# A minibinder against a bacterial DNA-binding transcriptional regulator

An arginine projects from a helix of this bacterial DNA-binding transcriptional regulator, with a cluster of threonines to one side and aromatic rings nearby. Our 66-residue minibinder is modelled against that surface. The structures and outcomes here are all computed predictions, and none has been tested at the bench.

Target sequence: MSVRLKTRFASNESFSPRNEKEKALVRAFLKLKNEKEVANFVRDLMTLPEIEEFANRLEIAILLLEGGSYQRIAKKIGVSTTTVTRVAHWLYKGCGGYQKVLKG

Starting binder sequence: MTIEEKLTLKAYEFAESKGIHPLIVDVAIEDGGISEDNFDEVLDSVESLYEFFKGDENFQDLIANQ

Co-folded model of the target and the binder:
């Protein structure tokens, strides 16, 4: 059979949690009902540097939707062009997560 | 050299042989690393990322200065 394994960057496919621990993580977010509860869980779960990193990725996605160049965004945020390029790929060809949260 | 370093060099050689800019390899490896278990998947990712980014003017402008 010539069917190849899907790439790690599965275009336009939903993410399937790989094990029970990852599924539990996803389901934990479903229990949160408002901004305060989400902020508390984010703080409990992640270190402050991790929160900053993920917030930077969201800002990168915002700037990309506004038409920013990869190089200017990298310089403005203070991250590598690899990071900006990766966010761009996931924004346009990922699982739809960035698009969902940034719509509206 | 570690196995990961050897595999990374092989991924760069693969990209070079197909005219794919090395930044694409960096992106392909950043998420899940590189190992003997995932090497073929990494190469598939390099090709898939290249197909997406070759039509992206923003990316093409970026690599034109490198």
């Amino acid at each position: 059979m010539s069917v190849r394994l899907k790439t790690r960057f599965a275009s336009n496919e939903s993410f399937s949690p790989r094990n029970e621990k990852e599924k539990a993580l996803v389901r934990a977010f479903l229990k949160l009902k408002n901004e305060k509860e989400v902020a508390n869980f984010v703080r409990d779960l992640m270190t402050l540097p991790e929160i900053e990193e993920f917030a930077n990725r969201l800002e990168i996605a915002i700037l990309l939707l506004e038409g920013g160049s990869y190089q200017r965004i990298a310089k403005k945020i203070g991250v590598s062009t690899t990071t900006v390029t990766r966010v761009a790929h996931w924004l346009y060809k990922g699982c739809g997560g960035y698009q969902k949260v940034l719509k509206g | 050299m570690t196995i990961e370093e050897k595999l990374t060099l092989k991924a760069y050689e693969f990209a070079e042989s197909k005219g794919i800019h090395p930044l694409i390899v960096d992106v392909a490896i950043e998420d899940g690393g590189i190992s003997e278990d995932n090497f073929d998947e990494v190469l598939d990712s390099v090709e898939s990322l290249y197909e997406f980014f070759k039509g992206d003017e923003n990316f093409q402008d970026l690599i034109a200065n490198q």

On the binder's second helix, Leu23, Val27, Glu30 and Asp31 lie along the target's Thr82, Thr85 and Arg86. On its third, Leu49, Phe52 and Phe53 gather around the target's His89. The following loop and fourth helix bring Asp56, Asn58, Phe59 and Leu62 up to the target's Tyr70. Each candidate is made from the baseline, the best design so far, and compared with it.

## The rim and the scaffold behind it

N58D in the binder is expected to leave affinity for the target about where it is. Asn58 hydrogen-bonds to the target's backbone at Gly68 and Tyr70 and rests against Ser69 and Tyr70. Aspartate gives up those bonds but stays against Tyr70 and forms a salt bridge with the target's Arg4, while the binder's Val27 picks up Thr82. It looks like an even trade, and Asn58 stays.

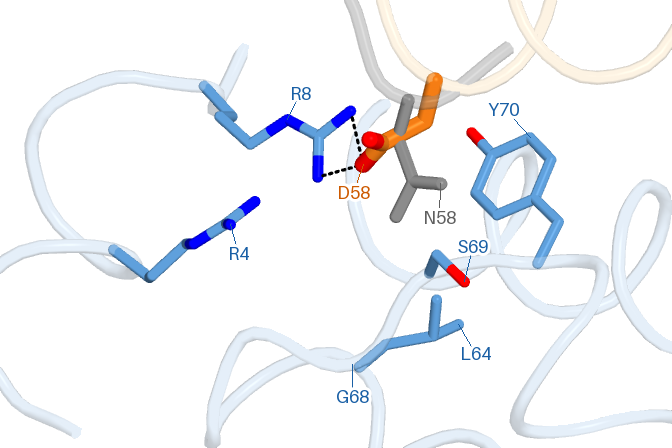
N58D, with the old side chain in gray, the new one in orange, and target residues including Arg4, Gly68 and Tyr70 in blue. In every panel, a dashed line is a polar contact in that particular model; the text counts only contacts that most of the models share.

The D44E form of the binder is predicted to grip the target about as tightly. Neither side chain at this third-helix position makes lasting contact with the target, and the charge is unchanged. The edit is not kept.

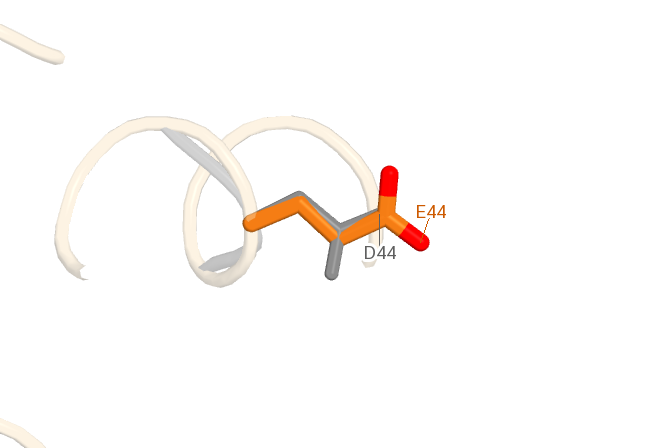
D44E, with the old binder laid onto the new pose and no target residue near enough to draw.

With G32S, the complex is predicted to form far more readily. Neither glycine nor serine here has a steady contact with the target, but earlier in the second helix, Val27 and Glu30 now meet the target's Thr82, and Glu30 hydrogen-bonds to Thr83. Replacing a flexible glycine may steady the helix and seat it better. This candidate becomes the baseline.

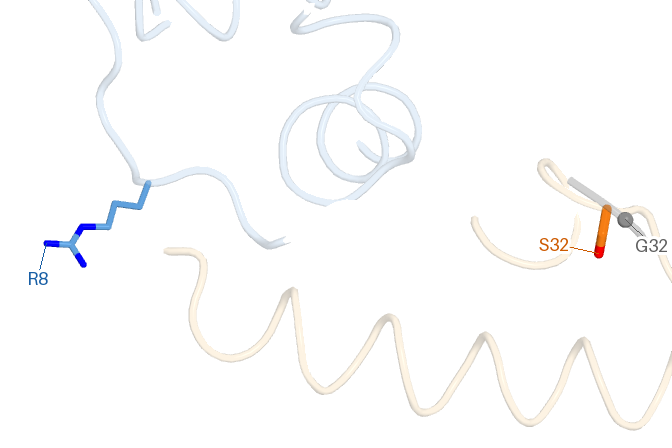
G32S, shown with the target's Arg8.

## Around the target's Tyr70

Judged against the new baseline, N58R makes no appreciable difference to predicted binding. Arginine keeps the bond to the target's Gly68 backbone and loses the one to Tyr70, though it still lies against that residue. It also reaches the backbone of Leu64 and Gly67 and bonds to Tyr92. These additions apparently only offset what is lost, and Asn58 remains.

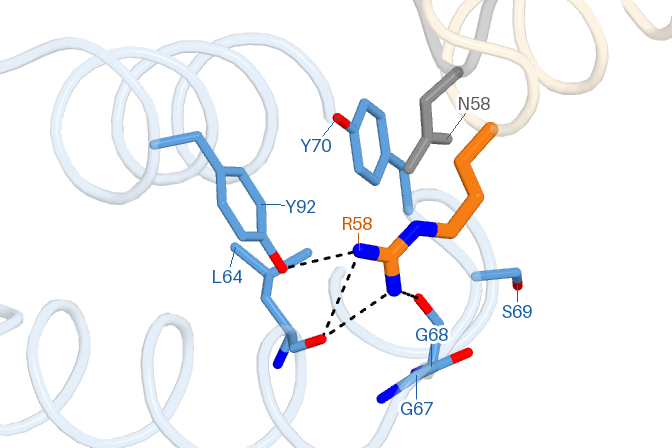
N58R among the target's Leu64, Gly67, Gly68, Tyr70 and Tyr92.

Modelling suggests that, upon F53T, the binder loses a great deal of affinity. Phe53 spans the target's Tyr70, Thr85 and His89, a space that threonine is probably too small to fill. The edited binder cannot be placed reliably, so that explanation rests on the old contacts alone. The baseline keeps Phe53.

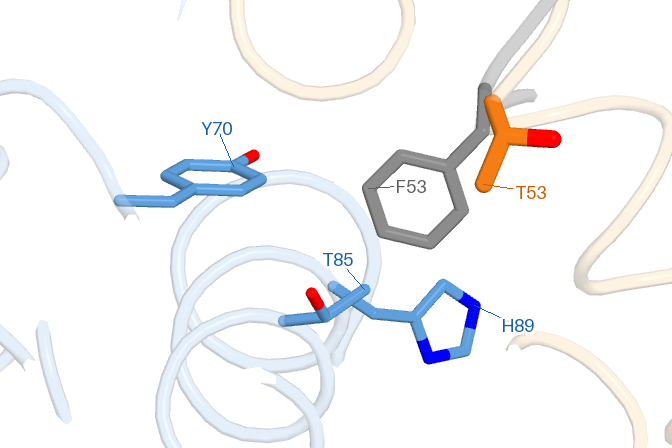
F53T beside the target's Tyr70, Thr85 and His89.

L62V is expected to lower affinity sharply. From the fourth helix, Leu62 nestles against the target's Tyr70, Gln71 and Thr81. Valine is shorter and less comfortable in a helix, and either could matter, but there is no trustworthy bound structure to inspect. The edit is dropped.

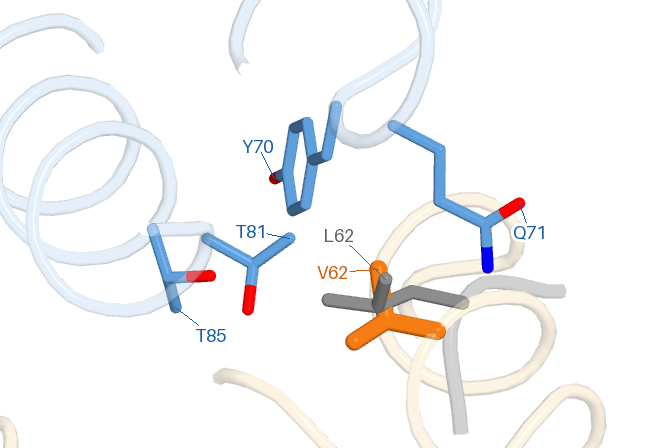
L62V with the target's Tyr70, Gln71, Thr81 and Thr85.

## The threonine patch and its neighbours

The D26F form is predicted to hold the target far less tightly. In the baseline, Asp26 on the second helix lies against the target's Thr82. A bulky ring may not suit this spot, although the model settles on no convincing arrangement that could show why. Asp26 stays.

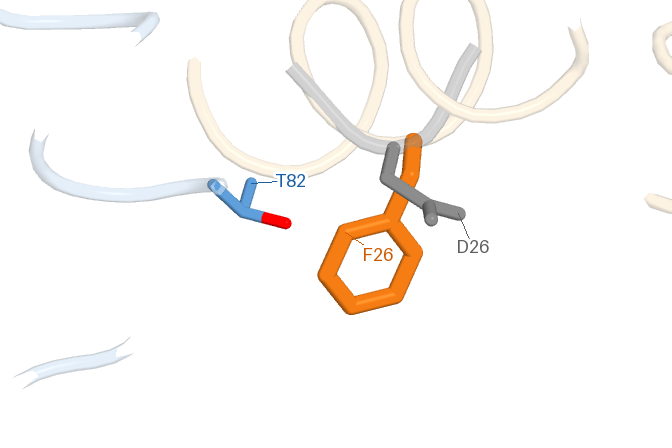
D26F next to the target's Thr82.

If the binder takes L23I, the complex is expected to form much less readily. Leu23 touches the target's Thr82, whereas isoleucine touches Thr85. The contacts that Val27 and Glu30 gained with Thr82 and Thr83 also disappear. Branching next to the backbone may unseat the second helix, and the edit is discarded.

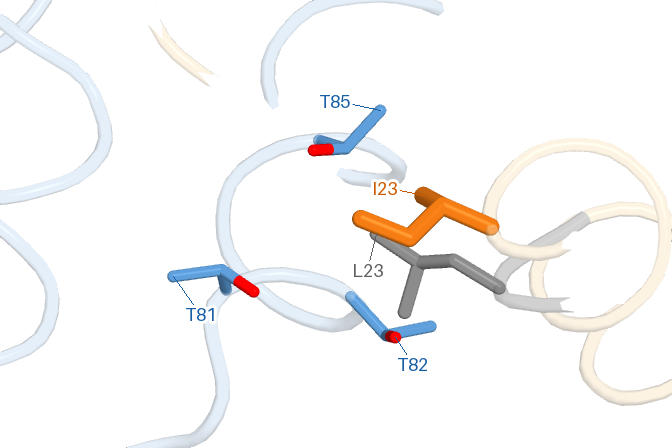
L23I with the target's Thr81, Thr82 and Thr85.

Against the baseline, L62Q gives greatly diminished binding in the model. Glutamine still reaches the target's Tyr70 and Thr81 but loses Gln71, and the binder's Val27 comes off Thr82. Taken with the valine result, this suggests that the position needs both leucine's reach and its nonpolar tip. Leu62 is retained.

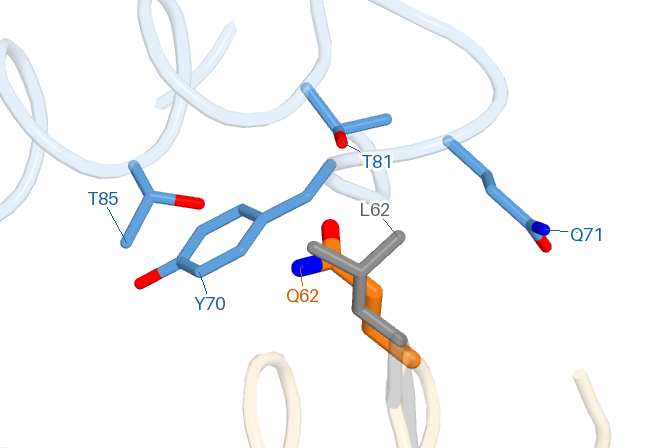
L62Q amid the target's Tyr70, Gln71, Thr81 and Thr85.

Modelling suggests that the binder roughly retains its affinity upon L49Y. Leucine and tyrosine both lean on the target's His89 from the third helix. There seems to be room for the ring, but it finds no new partner, and the baseline keeps Leu49.

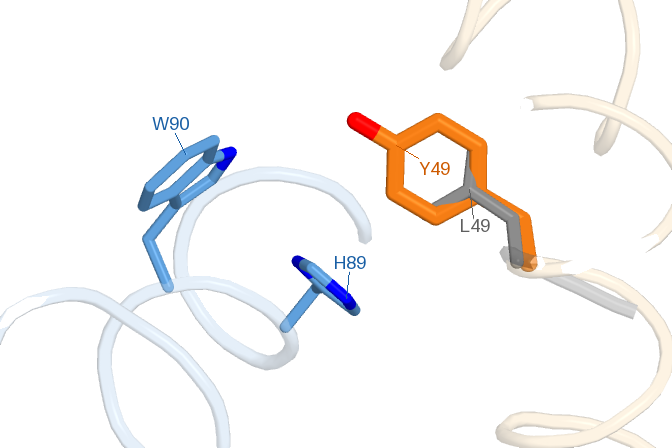
L49Y near the target's His89 and Trp90.

L23F is expected to reduce affinity severely. The ring keeps leucine's contact with the target's Thr82 and adds Thr81 and Thr85, yet the binder's Val27 loses Thr82, just as it does with isoleucine. Touching more of the target may count for less than letting the helix sit properly. Leu23 stays.

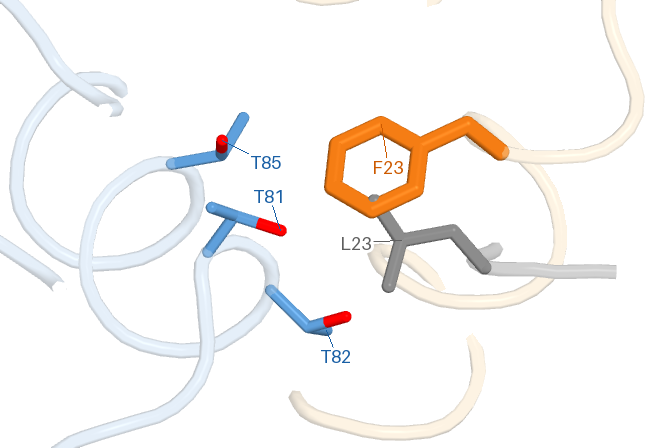
L23F facing the target's Thr81, Thr82 and Thr85.

## The binder's loop

The D56N form is predicted to grip the target less tightly. Both side chains hydrogen-bond to the target's Tyr70, but after the edit the binder's Asn58 loses its backbone bonds to Gly68 and Tyr70 and its contact with Ser69. Aspartate may help organize the start of the fourth helix, and it is kept.

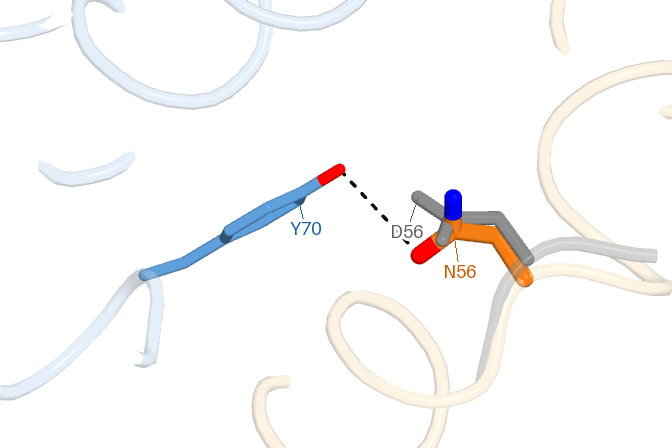
D56N alongside the target's Tyr70.

## From the target's Arg86 out to the rim

With E30M, the complex is expected to form more readily. Glu30 lies against the target's Thr82 and Arg86 and hydrogen-bonds to Thr83. Methionine gives up that bond and packs against Thr82, Thr83 and Arg86, while a baseline hydrogen bond from the binder's Asp31 to the target's Trp90 is also lost. Covering the threonine methyls and the arginine's aliphatic stem with a flexible, nonpolar chain plausibly outweighs those losses. E30M joins G32S in the baseline.

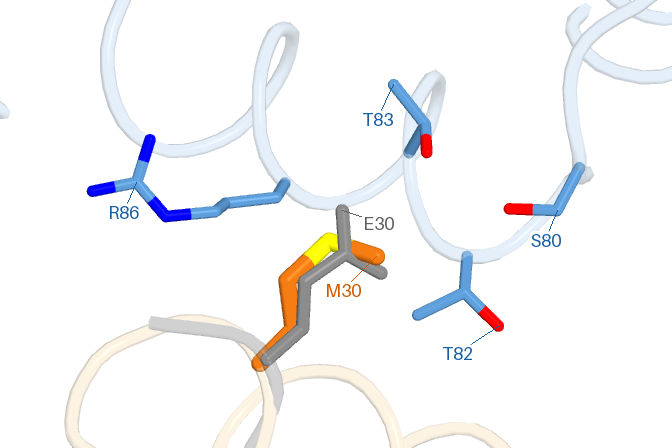
E30M with the target's Ser80, Thr82, Thr83 and Arg86.

Judged against that baseline, V27Y confers much weaker predicted binding. Val27 fits among the target's Thr82, Thr85 and Arg86. Tyrosine leaves the threonines and hydrogen-bonds to His89 and Trp90. The binder shifts, and its Leu49, Phe52 and Phe53 lose His89, Tyr92 and Tyr70, respectively. The ring is probably too large for this niche, so Val27 stays.

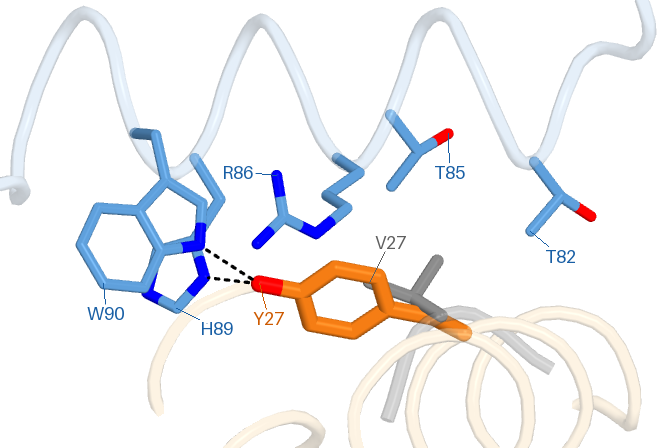
V27Y among the target's Thr82, Thr85, Arg86, His89 and Trp90.

Modelling suggests that D26L costs the binder much of its affinity. Leucine touches the target's Thr82 as aspartate does, so the contacts do not explain the loss. Since phenylalanine also fares badly, charge or polarity may matter here. The edit is set aside.

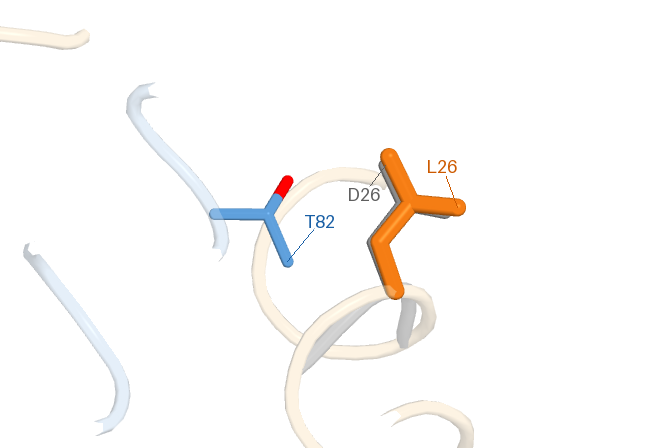
D26L beside the target's Thr82.

D31S is expected to lower affinity steeply. The salt bridge from Asp31 to the target's Arg86 becomes a hydrogen bond from neutral serine. A new bond between the binder's Asn65 and the target's Gln71 apparently cannot make up for the missing charge, and Asp31 remains.

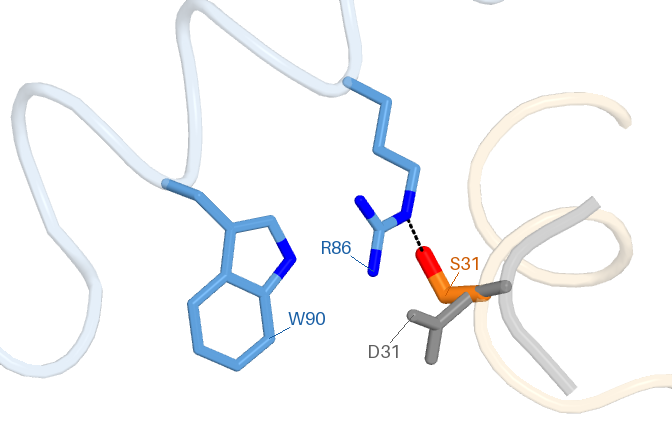
D31S with the target's Arg86 and Trp90.

The N58I form is predicted to grip far less tightly. Isoleucine still touches the target's Tyr70, but its side chain cannot make asparagine's backbone hydrogen bonds, and the binder moves on the target. Aspartate and arginine each find substitute polar partners, which may be why they are tolerated. Asn58 stays.

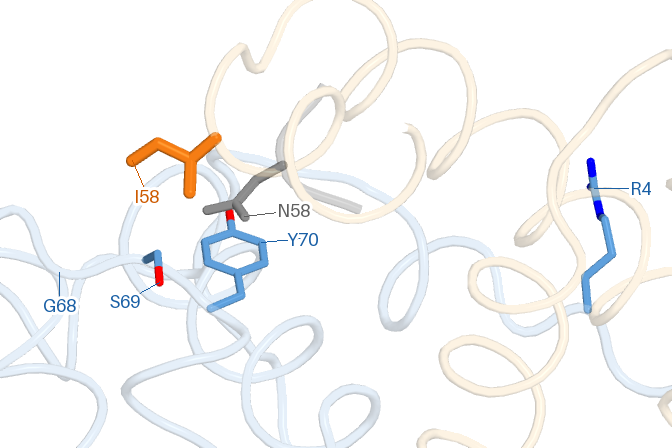
N58I near the target's Arg4, Gly68, Ser69 and Tyr70.

If the binder takes D31H, the complex is expected to form far less readily. Histidine rests against the target's Trp90 and makes no salt bridge with Arg86. The binder's Asp26 and Val27 also lose Thr82, and Met30 loses Thr83. As with serine, the lost charge pair is the likely cause, and the edit is not kept.

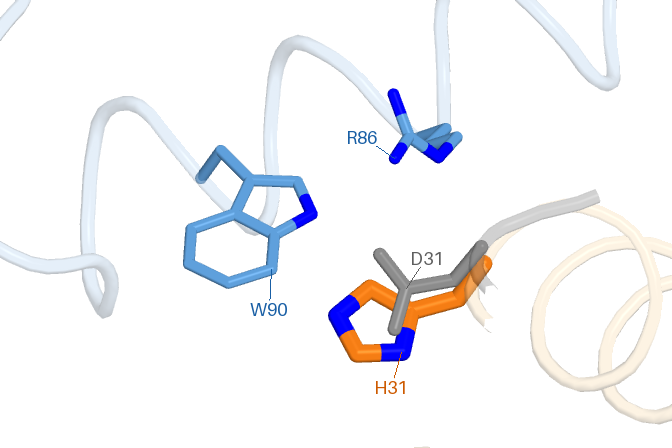
D31H beside the target's Arg86 and Trp90.

## The interface as a whole

The best design carries G32S/E30M. It is predicted to bind far better than the starting binder, and its interface is modelled with confidence.

Final binder sequence: MTIEEKLTLKAYEFAESKGIHPLIVDVAIMDSGISEDNFDEVLDSVESLYEFFKGDENFQDLIANQ

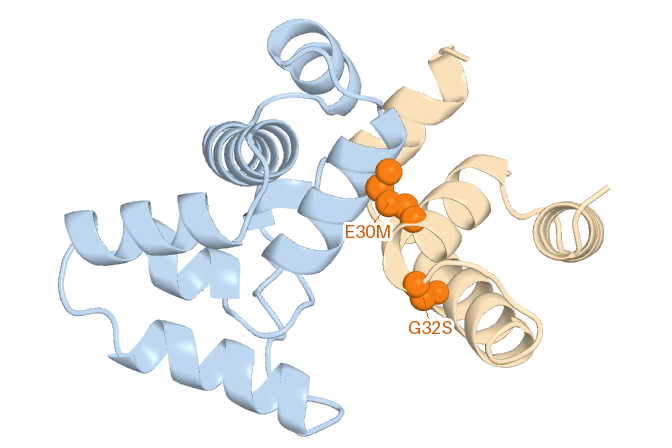
The whole final complex, with the target in pale blue, the binder in pale orange, and the G32S/E30M side chains as orange spheres.

The predictions favor a second helix seated closely on the target's threonines and Arg86. On the binder, that means leucine at 23, aspartate at 26, a compact valine at 27, a flexible, nonpolar methionine at 30, and a carboxylate at 31 to pair with the arginine. Serine is preferred to glycine at 32, although it has no steady contact of its own.

Around the target's Tyr70 and His89, they favor keeping the binder's aromatic Phe53, nonpolar Leu62 and acidic Asp56, with a side chain capable of polar interactions at 58. Position 49 accepts leucine or tyrosine, while Phe52 and Phe59 contribute contacts but are untested. The edits to avoid are those that add bulk at 23 or 27, move the branch at 23, shrink 53 or 62, make 62 polar, put a hydrophobic side chain at 26 or 58, or remove the charge at 31 or 56.